# Side-chain swaps in a nanobody against a CRISPR-associated protein

The target is a CRISPR-associated protein, or one domain of it: MNRMILIFSHILTDIQIQDAKANLGVDEFIYLPKDLQEKWSLIPPDEKDITSITGEIKEWLEEVATRKDYILVQGDYGATYALVNFCRSRGFKAIYSTTSRRAREVKGEDGKIEITRVFEHVRYRDYY

The starting nanobody, numbered sequentially along its chain: QVQLVESGGGLVQAGGSLRLSCAASRSIFRKYNIGWYRQAPGKQRELVADISVGGRTVYADSVKGRFTIARDNAKNTAYLQMNSLKPEDTAVYYCNAPNEQNPGDPLWGQGTQVTVSS

A model of the two together, with the target as the first chain:
Amino acid sequence: MNRMILIFSHILTDIQIQDAKANLGVDEFIYLPKDLQEKWSLIPPDEKDITSITGEIKEWLEEVATRKDYILVQGDYGATYALVNFCRSRGFKAIYSTTSRRAREVKGEDGKIEITRVFEHVRYRDYY
Amino acid sequence: QVQLVESGGGLVQAGGSLRLSCAASRSIFRKYNIGWYRQAPGKQRELVADISVGGRTVYADSVKGRFTIARDNAKNTAYLQMNSLKPEDTAVYYCNAPNEQNPGDPLWGQGTQVTVSS
């Protein structure tokens, strides 16, 4: 019966969706509008001041977020810091997806087993 | 300075209706979510409803379909329409908003008593 609002650069994986449903009671996922999603995903690394971008996302959150919602915030370090502080100031529940680094066996076309490294979701954790 | 004032509580029979009001001073209302919480004797304070600046609403499962939160930005007032009231709805009802001067420490009104008789 809860929503998760996604300030997030990627589409959620199946594991992330199932954990949100099972452990947070989430049944609705709200992505950023397309224009804001692009801005969140492509924070310019050569820009000194990103407050216009973070300001637009904060304004959107003011319009749509309630204090019962979970807000997943992950992306550029500076933008994430700004959005988490904003959520804190407004009583919004900011969270992130934790990951662990896993070795994964993949069978190649030649039948050989190869080891790759992947990051897999573990849980949602509150920002404090 | 008082920034949130509740009104509209009272005694009502089960199945009845009440409308609570939360008046906010100045323009704080237009900047923040307004929420309604309630506290029954011996219970912890619980969220009843929250409304965003843009009008998005959420309700506790126990009141969903019976209660409606609304905001009138011109009057800086939020309303909680409570229909099909049950004795279990008996509580002190508080409105609140984020505190601009102390973010993360919300402002609370003084509360208004709602009593639902069987």

Every structure and outcome here is a computed prediction, plausible but untested by experiment.

## S52V

Introduce S52V and what you get is a steep decline in predicted binding. The nanobody's Ser52, in CDR2, hydrogen-bonds to the backbone of target Glu63. With valine there, the model cannot place the nanobody reliably. Valine is branched and has no hydroxyl, so it may crowd the site as well as forfeit the bond.

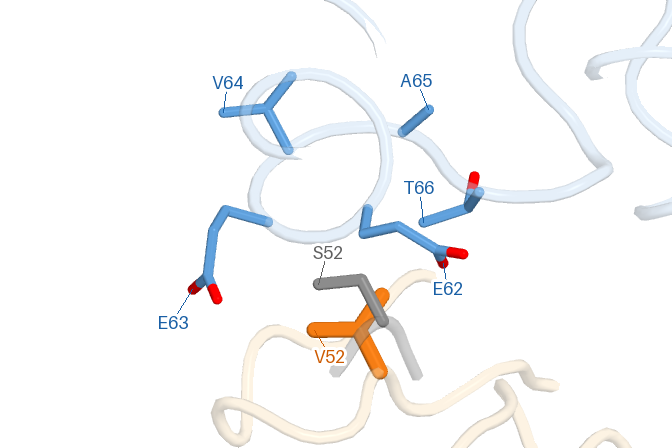
S52V near target Glu62 to Thr66, with the old side chain gray, the new one orange and target residues blue. In every panel, a dashed line is a polar contact in that particular model; the text follows the consensus of the predictions, so the two can differ.

## G104Y

With G104Y, the parent is expected to remain the better binder. Gly104 in CDR3 only grazes target Arg88, whereas tyrosine rests against it and forms a hydrogen bond. These added contacts do not explain the decline, though the loop may need glycine's flexibility.

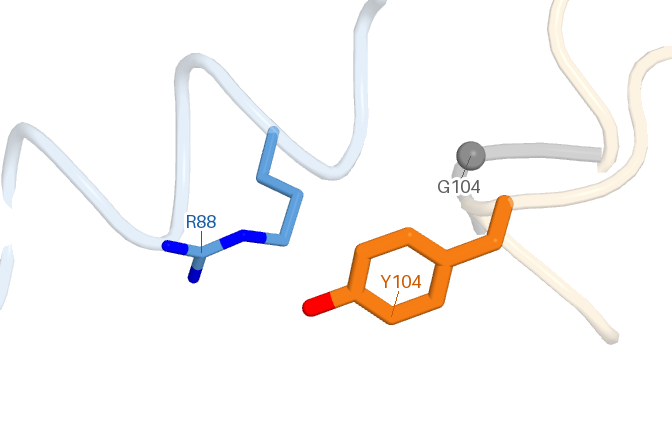
G104Y beside target Arg88.

## T57I

The T57I mutant is probably a worse binder. Thr57 in CDR2 has only marginal contact with target Thr66, yet isoleucine leaves the binding mode uncertain. So faint a contact says little about the cause.

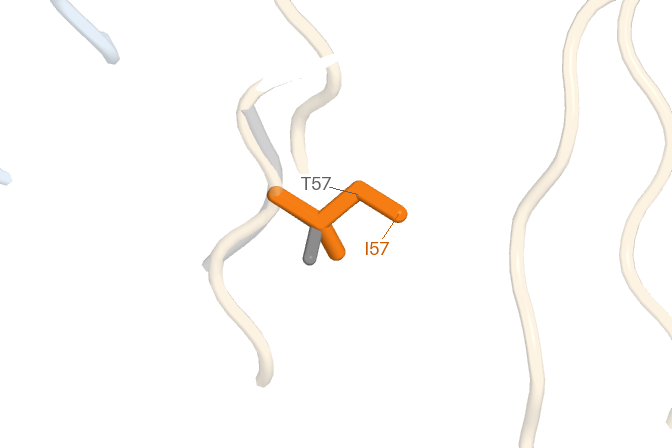
T57I, with no target residue close enough to be drawn.

## R56H

Compared with the parent, R56H comes out better in predicted binding. Arg56 in CDR2 lies against target Val64 but brings its positive charge close to target Arg3. Histidine, shorter and mostly neutral, keeps the Val64 contact and presumably relieves the repulsion. In CDR3, Glu100 also gains a salt bridge to target Arg90. This mutant becomes the parent.

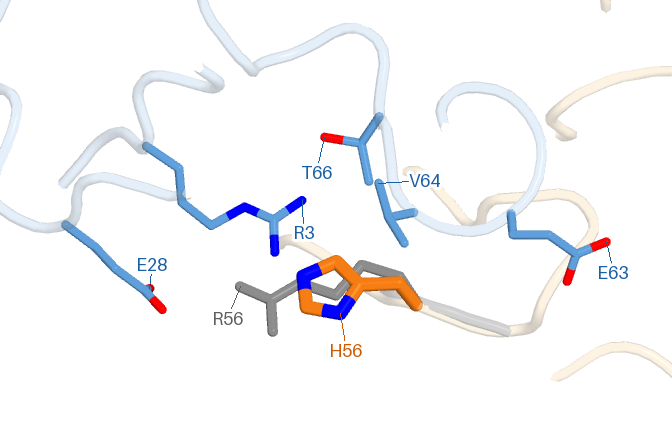
R56H among target Arg3, Glu63, Val64 and Thr66.

## S52N

Against the new parent, S52N likely loses on binding by a wide margin. Serine's hydrogen bond to the target's Glu63 backbone gives way to a complex with no dependable arrangement. Asparagine can also donate hydrogen bonds, so polarity alone seems insufficient in a larger side chain.

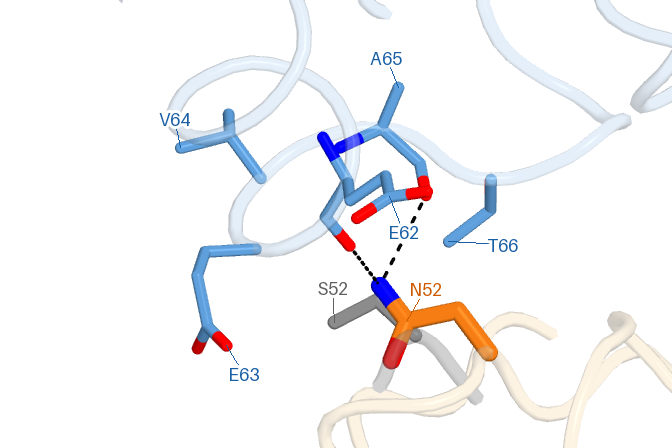
S52N alongside target Glu62 to Thr66.

## Y32E

Y32E makes a weaker predicted binder. Tyr32 in CDR1 lies against target Arg90, and glutamate hardly reaches that residue despite its opposite charge. The nanobody's Lys31 also leaves Arg90 and its Glu100 leaves target Ser89, while Asn33 and Asn96 gain contacts with target Arg67. The broad aromatic ring seems to suit Arg90 better than a poorly placed charge.

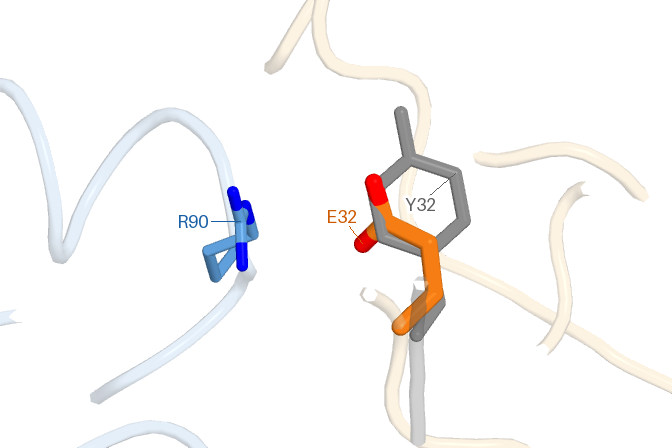
Y32E next to target Arg90.

## D50E

Make the D50E swap and predicted binding falls sharply. Asp50 in CDR2 nestles against target Thr66 and Arg67, forming a salt bridge with Arg67 and a hydrogen bond to its backbone. Glutamate keeps the charge, but the model finds no convincing fit. One extra methylene probably pushes the carboxylate out of position.

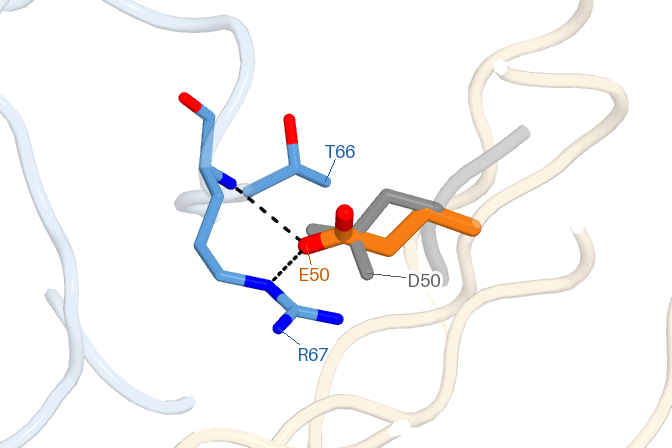
D50E facing target Thr66 and Arg67.

## E100N

If E100N goes in, the parent is predicted to bind better than the mutant. Glu100 in CDR3 touches target Ser89 and pairs with the charge of target Arg90. Shorter, neutral asparagine only brushes them, and the nanobody's Lys31 moves off Arg90 too. Losing the salt bridge is a plausible cause.

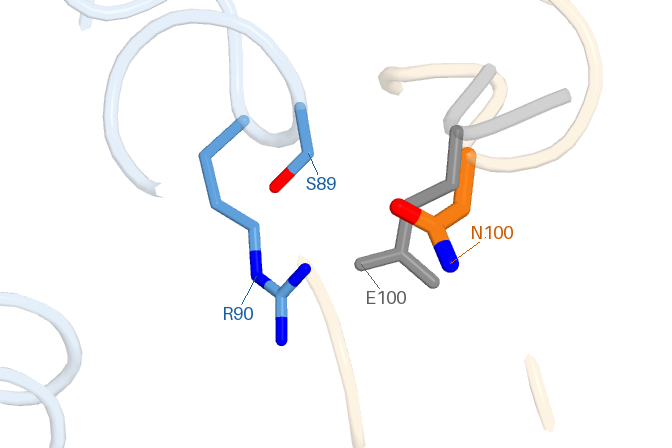
E100N near target Ser89 and Arg90.

## S52T

S52T is probably a much worse binder. Threonine retains a hydroxyl like the one serine offers to the target's Glu63 backbone, yet no trustworthy complex emerges. It differs by just a methyl group, which suggests that space here is very tight.

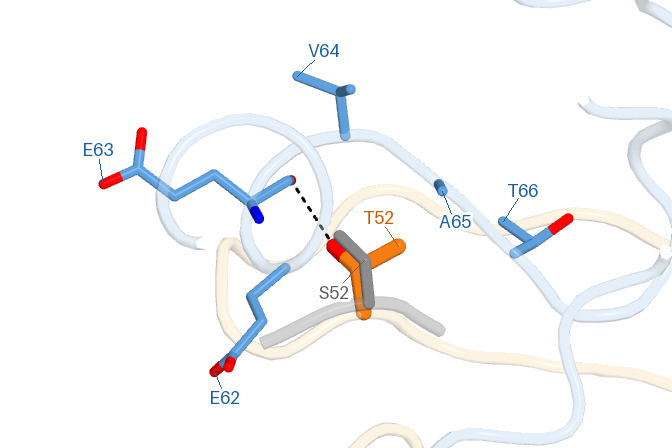
S52T beside target Glu62 to Thr66.

## P98M

Measured against the parent in the model, P98M binds far worse. Pro98 in CDR3 sits against target Arg67 and Arg90, and with methionine the nanobody's placement becomes doubtful. Proline's compact ring may both fit this spot and hold the loop in shape, which a long, flexible chain would do poorly.

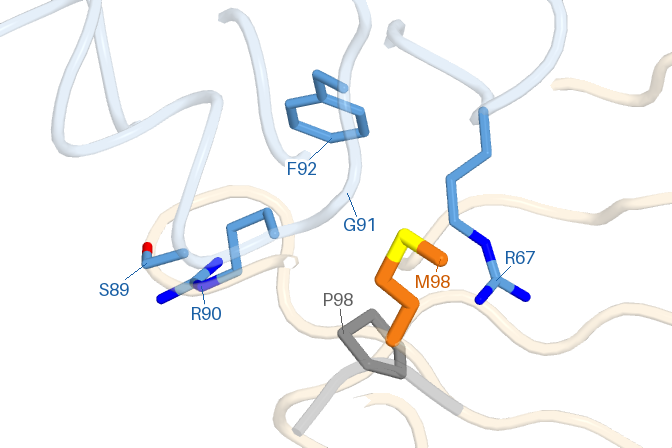
P98M laid onto the parent's pose, near target Arg67, Ser89, Arg90 and Phe92.

## E100Y

E100Y likely loses heavily to the parent on binding. Tyrosine lies against target Ser89 and Arg90 but cannot replace glutamate's salt bridge. The nanobody's Asn96 gains a backbone hydrogen bond with target Arg67, but Lys31 leaves Arg90, and Val53 loses its backbone bond to target Glu62. As with asparagine, the missing charge probably hurts, and the bulky ring may also shift the wider interface.

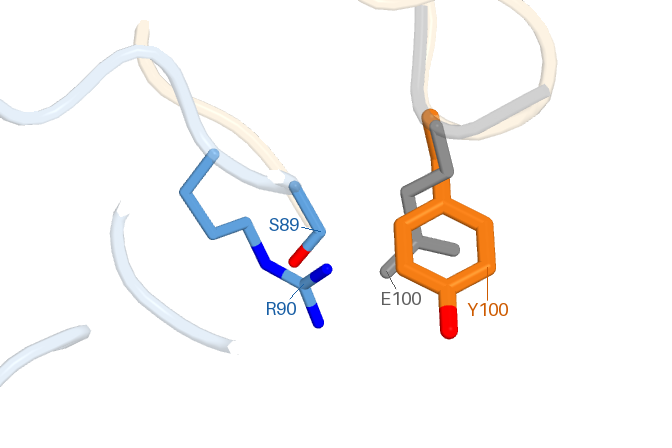
E100Y against target Ser89 and Arg90.

## V58L

V58L gives a far poorer predicted binder. Val58 in CDR2 fits against Thr66 and Lys68 in a target loop, while the leucine mutant has no well-defined position on the target. Both side chains are hydrophobic, so leucine's extra length or different branching is the likely problem.

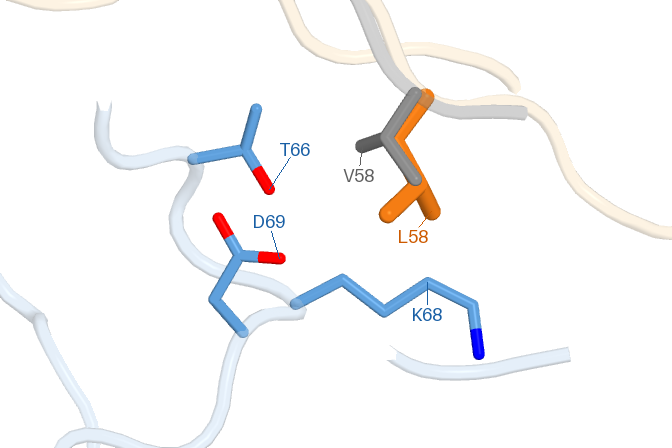
V58L by target Thr66, Lys68 and Asp69.

## V53R

Introduce V53R and predicted binding improves. Val53 in CDR2 engages target Glu62 through a hydrogen bond between backbones. Arginine instead lies along Glu62, forms salt bridges with target Glu59 and Glu63, and hydrogen-bonds to the Glu59 backbone. A long, positive side chain is a natural match for this acidic helix.

Elsewhere, the nanobody's Ser52 takes over from His56 in touching target Val64, Asn33 loses its bond to the backbone of target Ala65, and Lys31 stops resting on target Arg90. The new charge pairing apparently outweighs these losses, and V53R joins R56H in the parent.

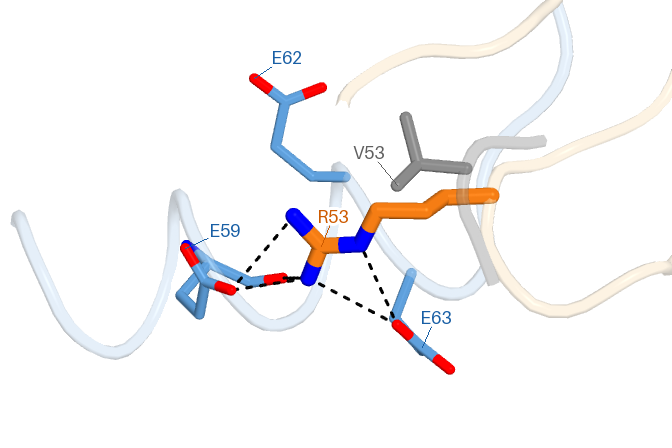
V53R with target Glu59, Glu62 and Glu63.

## P103R

With P103R, the mutant is expected to roughly match the parent as a binder. Pro103 in CDR3 touches target Ser89, whereas arginine puts a positive charge near target Arg88. Meanwhile the nanobody's Glu100 settles against target Arg90 in a salt bridge, perhaps offsetting the repulsion. The parent keeps its proline.

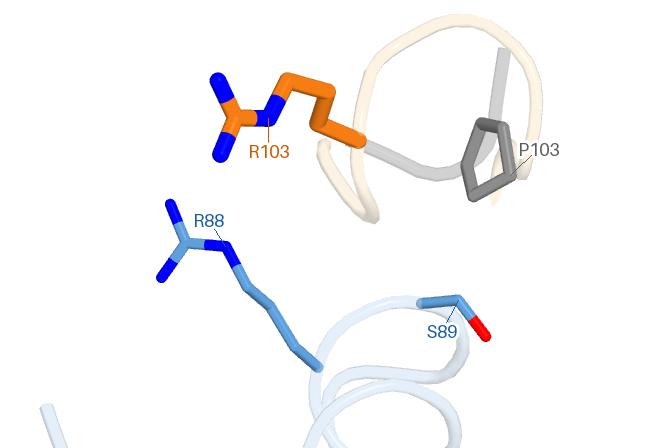
P103R near target Arg88 and Ser89.

## I34A

I34A is probably a better binder. Neither isoleucine nor alanine at this CDR1 position does more than skim target Arg67, but the neighbors respond: Tyr32 gains contact with target Glu62, and Asn33 recovers its hydrogen bond to the target's Ala65 backbone. The benefit looks indirect, with the smaller side chain perhaps letting CDR1 settle differently. This swap is carried forward.

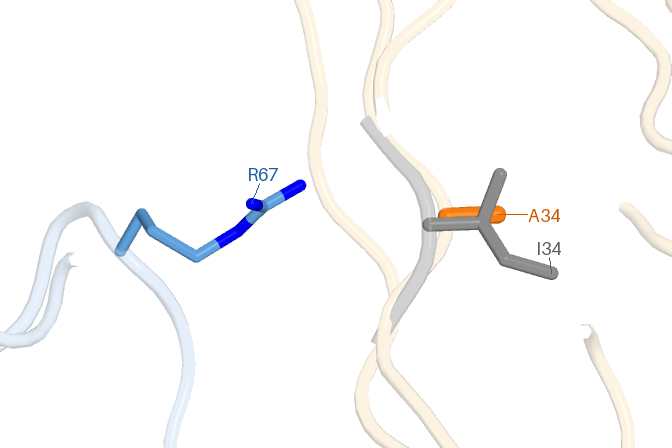
I34A near target Arg67.

## S52M

Next to the updated parent, S52M comes out far worse in predicted binding. Ser52 now touches target Val64 as well as bonding to the target's Glu63 backbone. Methionine, like the other larger replacements, yields no credible bound arrangement. Even a flexible chain appears too big here.

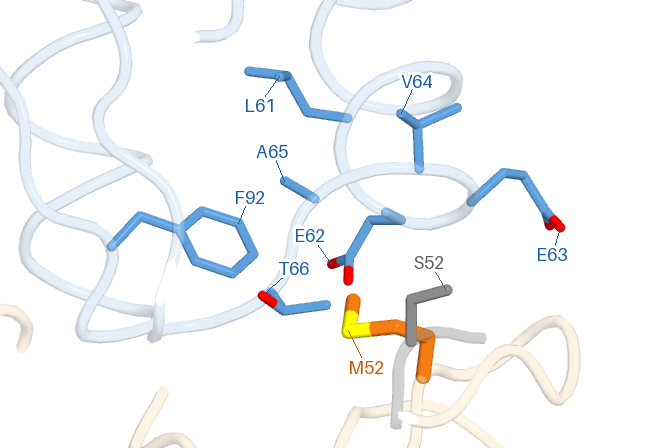
S52M amid target Leu61 to Thr66 and Phe92.

## S52G

Against the parent, S52G likely loses on binding. Glycine gives up serine's contacts with target Glu63 and Val64 and only grazes target Ala65 and Thr66. The nanobody's His56 gains contact with Thr66, while Asn33 loses contact with target Arg67. The decline is milder than with larger residues, suggesting that an empty space costs less than crowding.

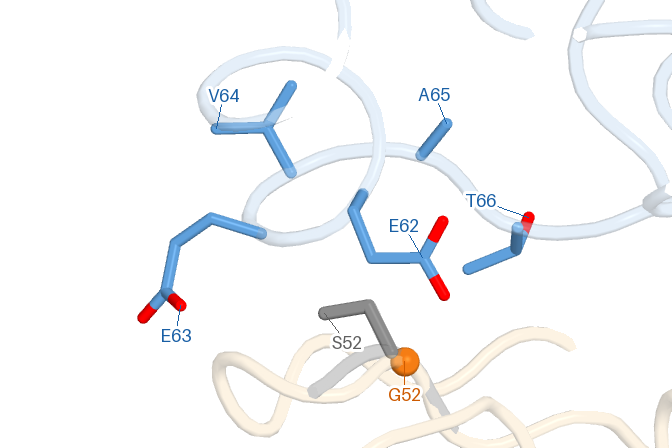
S52G next to target Glu62 to Thr66.

## G54A

G54A brings no real change in predicted binding. Alanine keeps the backbone hydrogen bond that Gly54, in CDR2, makes with target Glu63, and both it and neighboring Arg53 now press against that residue. However, Ser52 and Arg53 lose their bonds to the target backbone, and Asn33 slips off target Arg67. Gains and losses seem to cancel, and the parent keeps glycine.

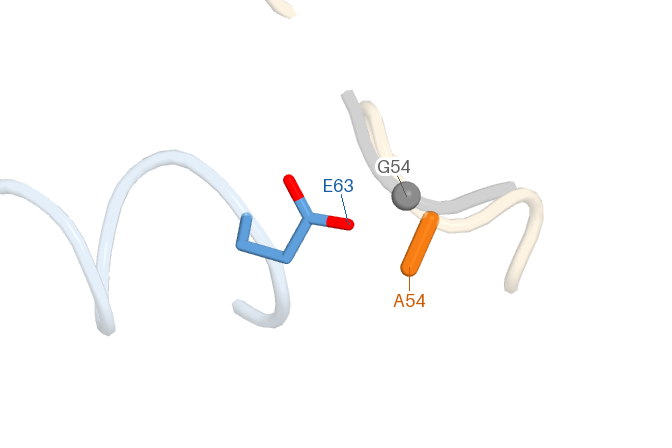
G54A beside target Glu63.

## The resulting design

The best design carries I34A/V53R/R56H and is predicted to bind far better than the starting nanobody, with a confidently modelled interface.

Its sequence is: QVQLVESGGGLVQAGGSLRLSCAASRSIFRKYNAGWYRQAPGKQRELVADISRGGHTVYADSVKGRFTIARDNAKNTAYLQMNSLKPEDTAVYYCNAPNEQNPGDPLWGQGTQVTVSS

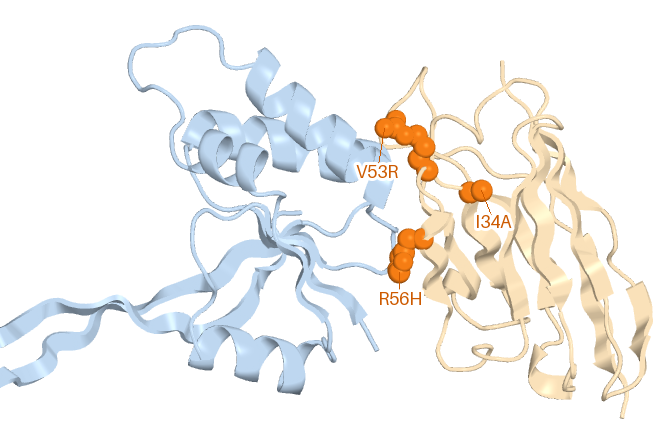
The whole final complex, with the target pale blue, the nanobody pale orange and the side chains that differ from the start as orange spheres.

## What this target wants from a binder

The predictions favor a CDR2 that matches the target's local charges. Arg53 suits the acidic helix bearing target Glu59, Glu62 and Glu63, and the short Asp50 suits target Arg67. Near target Arg3, histidine does better than arginine at position 56, and in the final model it hydrogen-bonds to Arg3.

They also favor small, closely fitting side chains along the target's Glu63 to Lys68 stretch. Serine is preferred at nanobody position 52 and valine at 58, while position 54 accepts glycine or alanine. Alanine at 34 seems to help the neighboring Tyr32 and Asn33 engage. The nanobody's Leu47 and Asn96 also contact target Arg67, but were not varied.

Around target Arg90, the model prefers the nanobody's aromatic Tyr32, compact Pro98 and acidic Glu100, although Glu100 is not among the final model's main contacts. Position 103 tolerates proline or arginine, while Thr57 and Gly104 fare better than their bulkier replacements for reasons the contacts leave unclear.

Above all, the predictions argue against enlarging nanobody positions 50, 52, 58 and 98. At these apparently snug sites, even swaps as conservative as D50E, S52T and V58L carry a large predicted cost.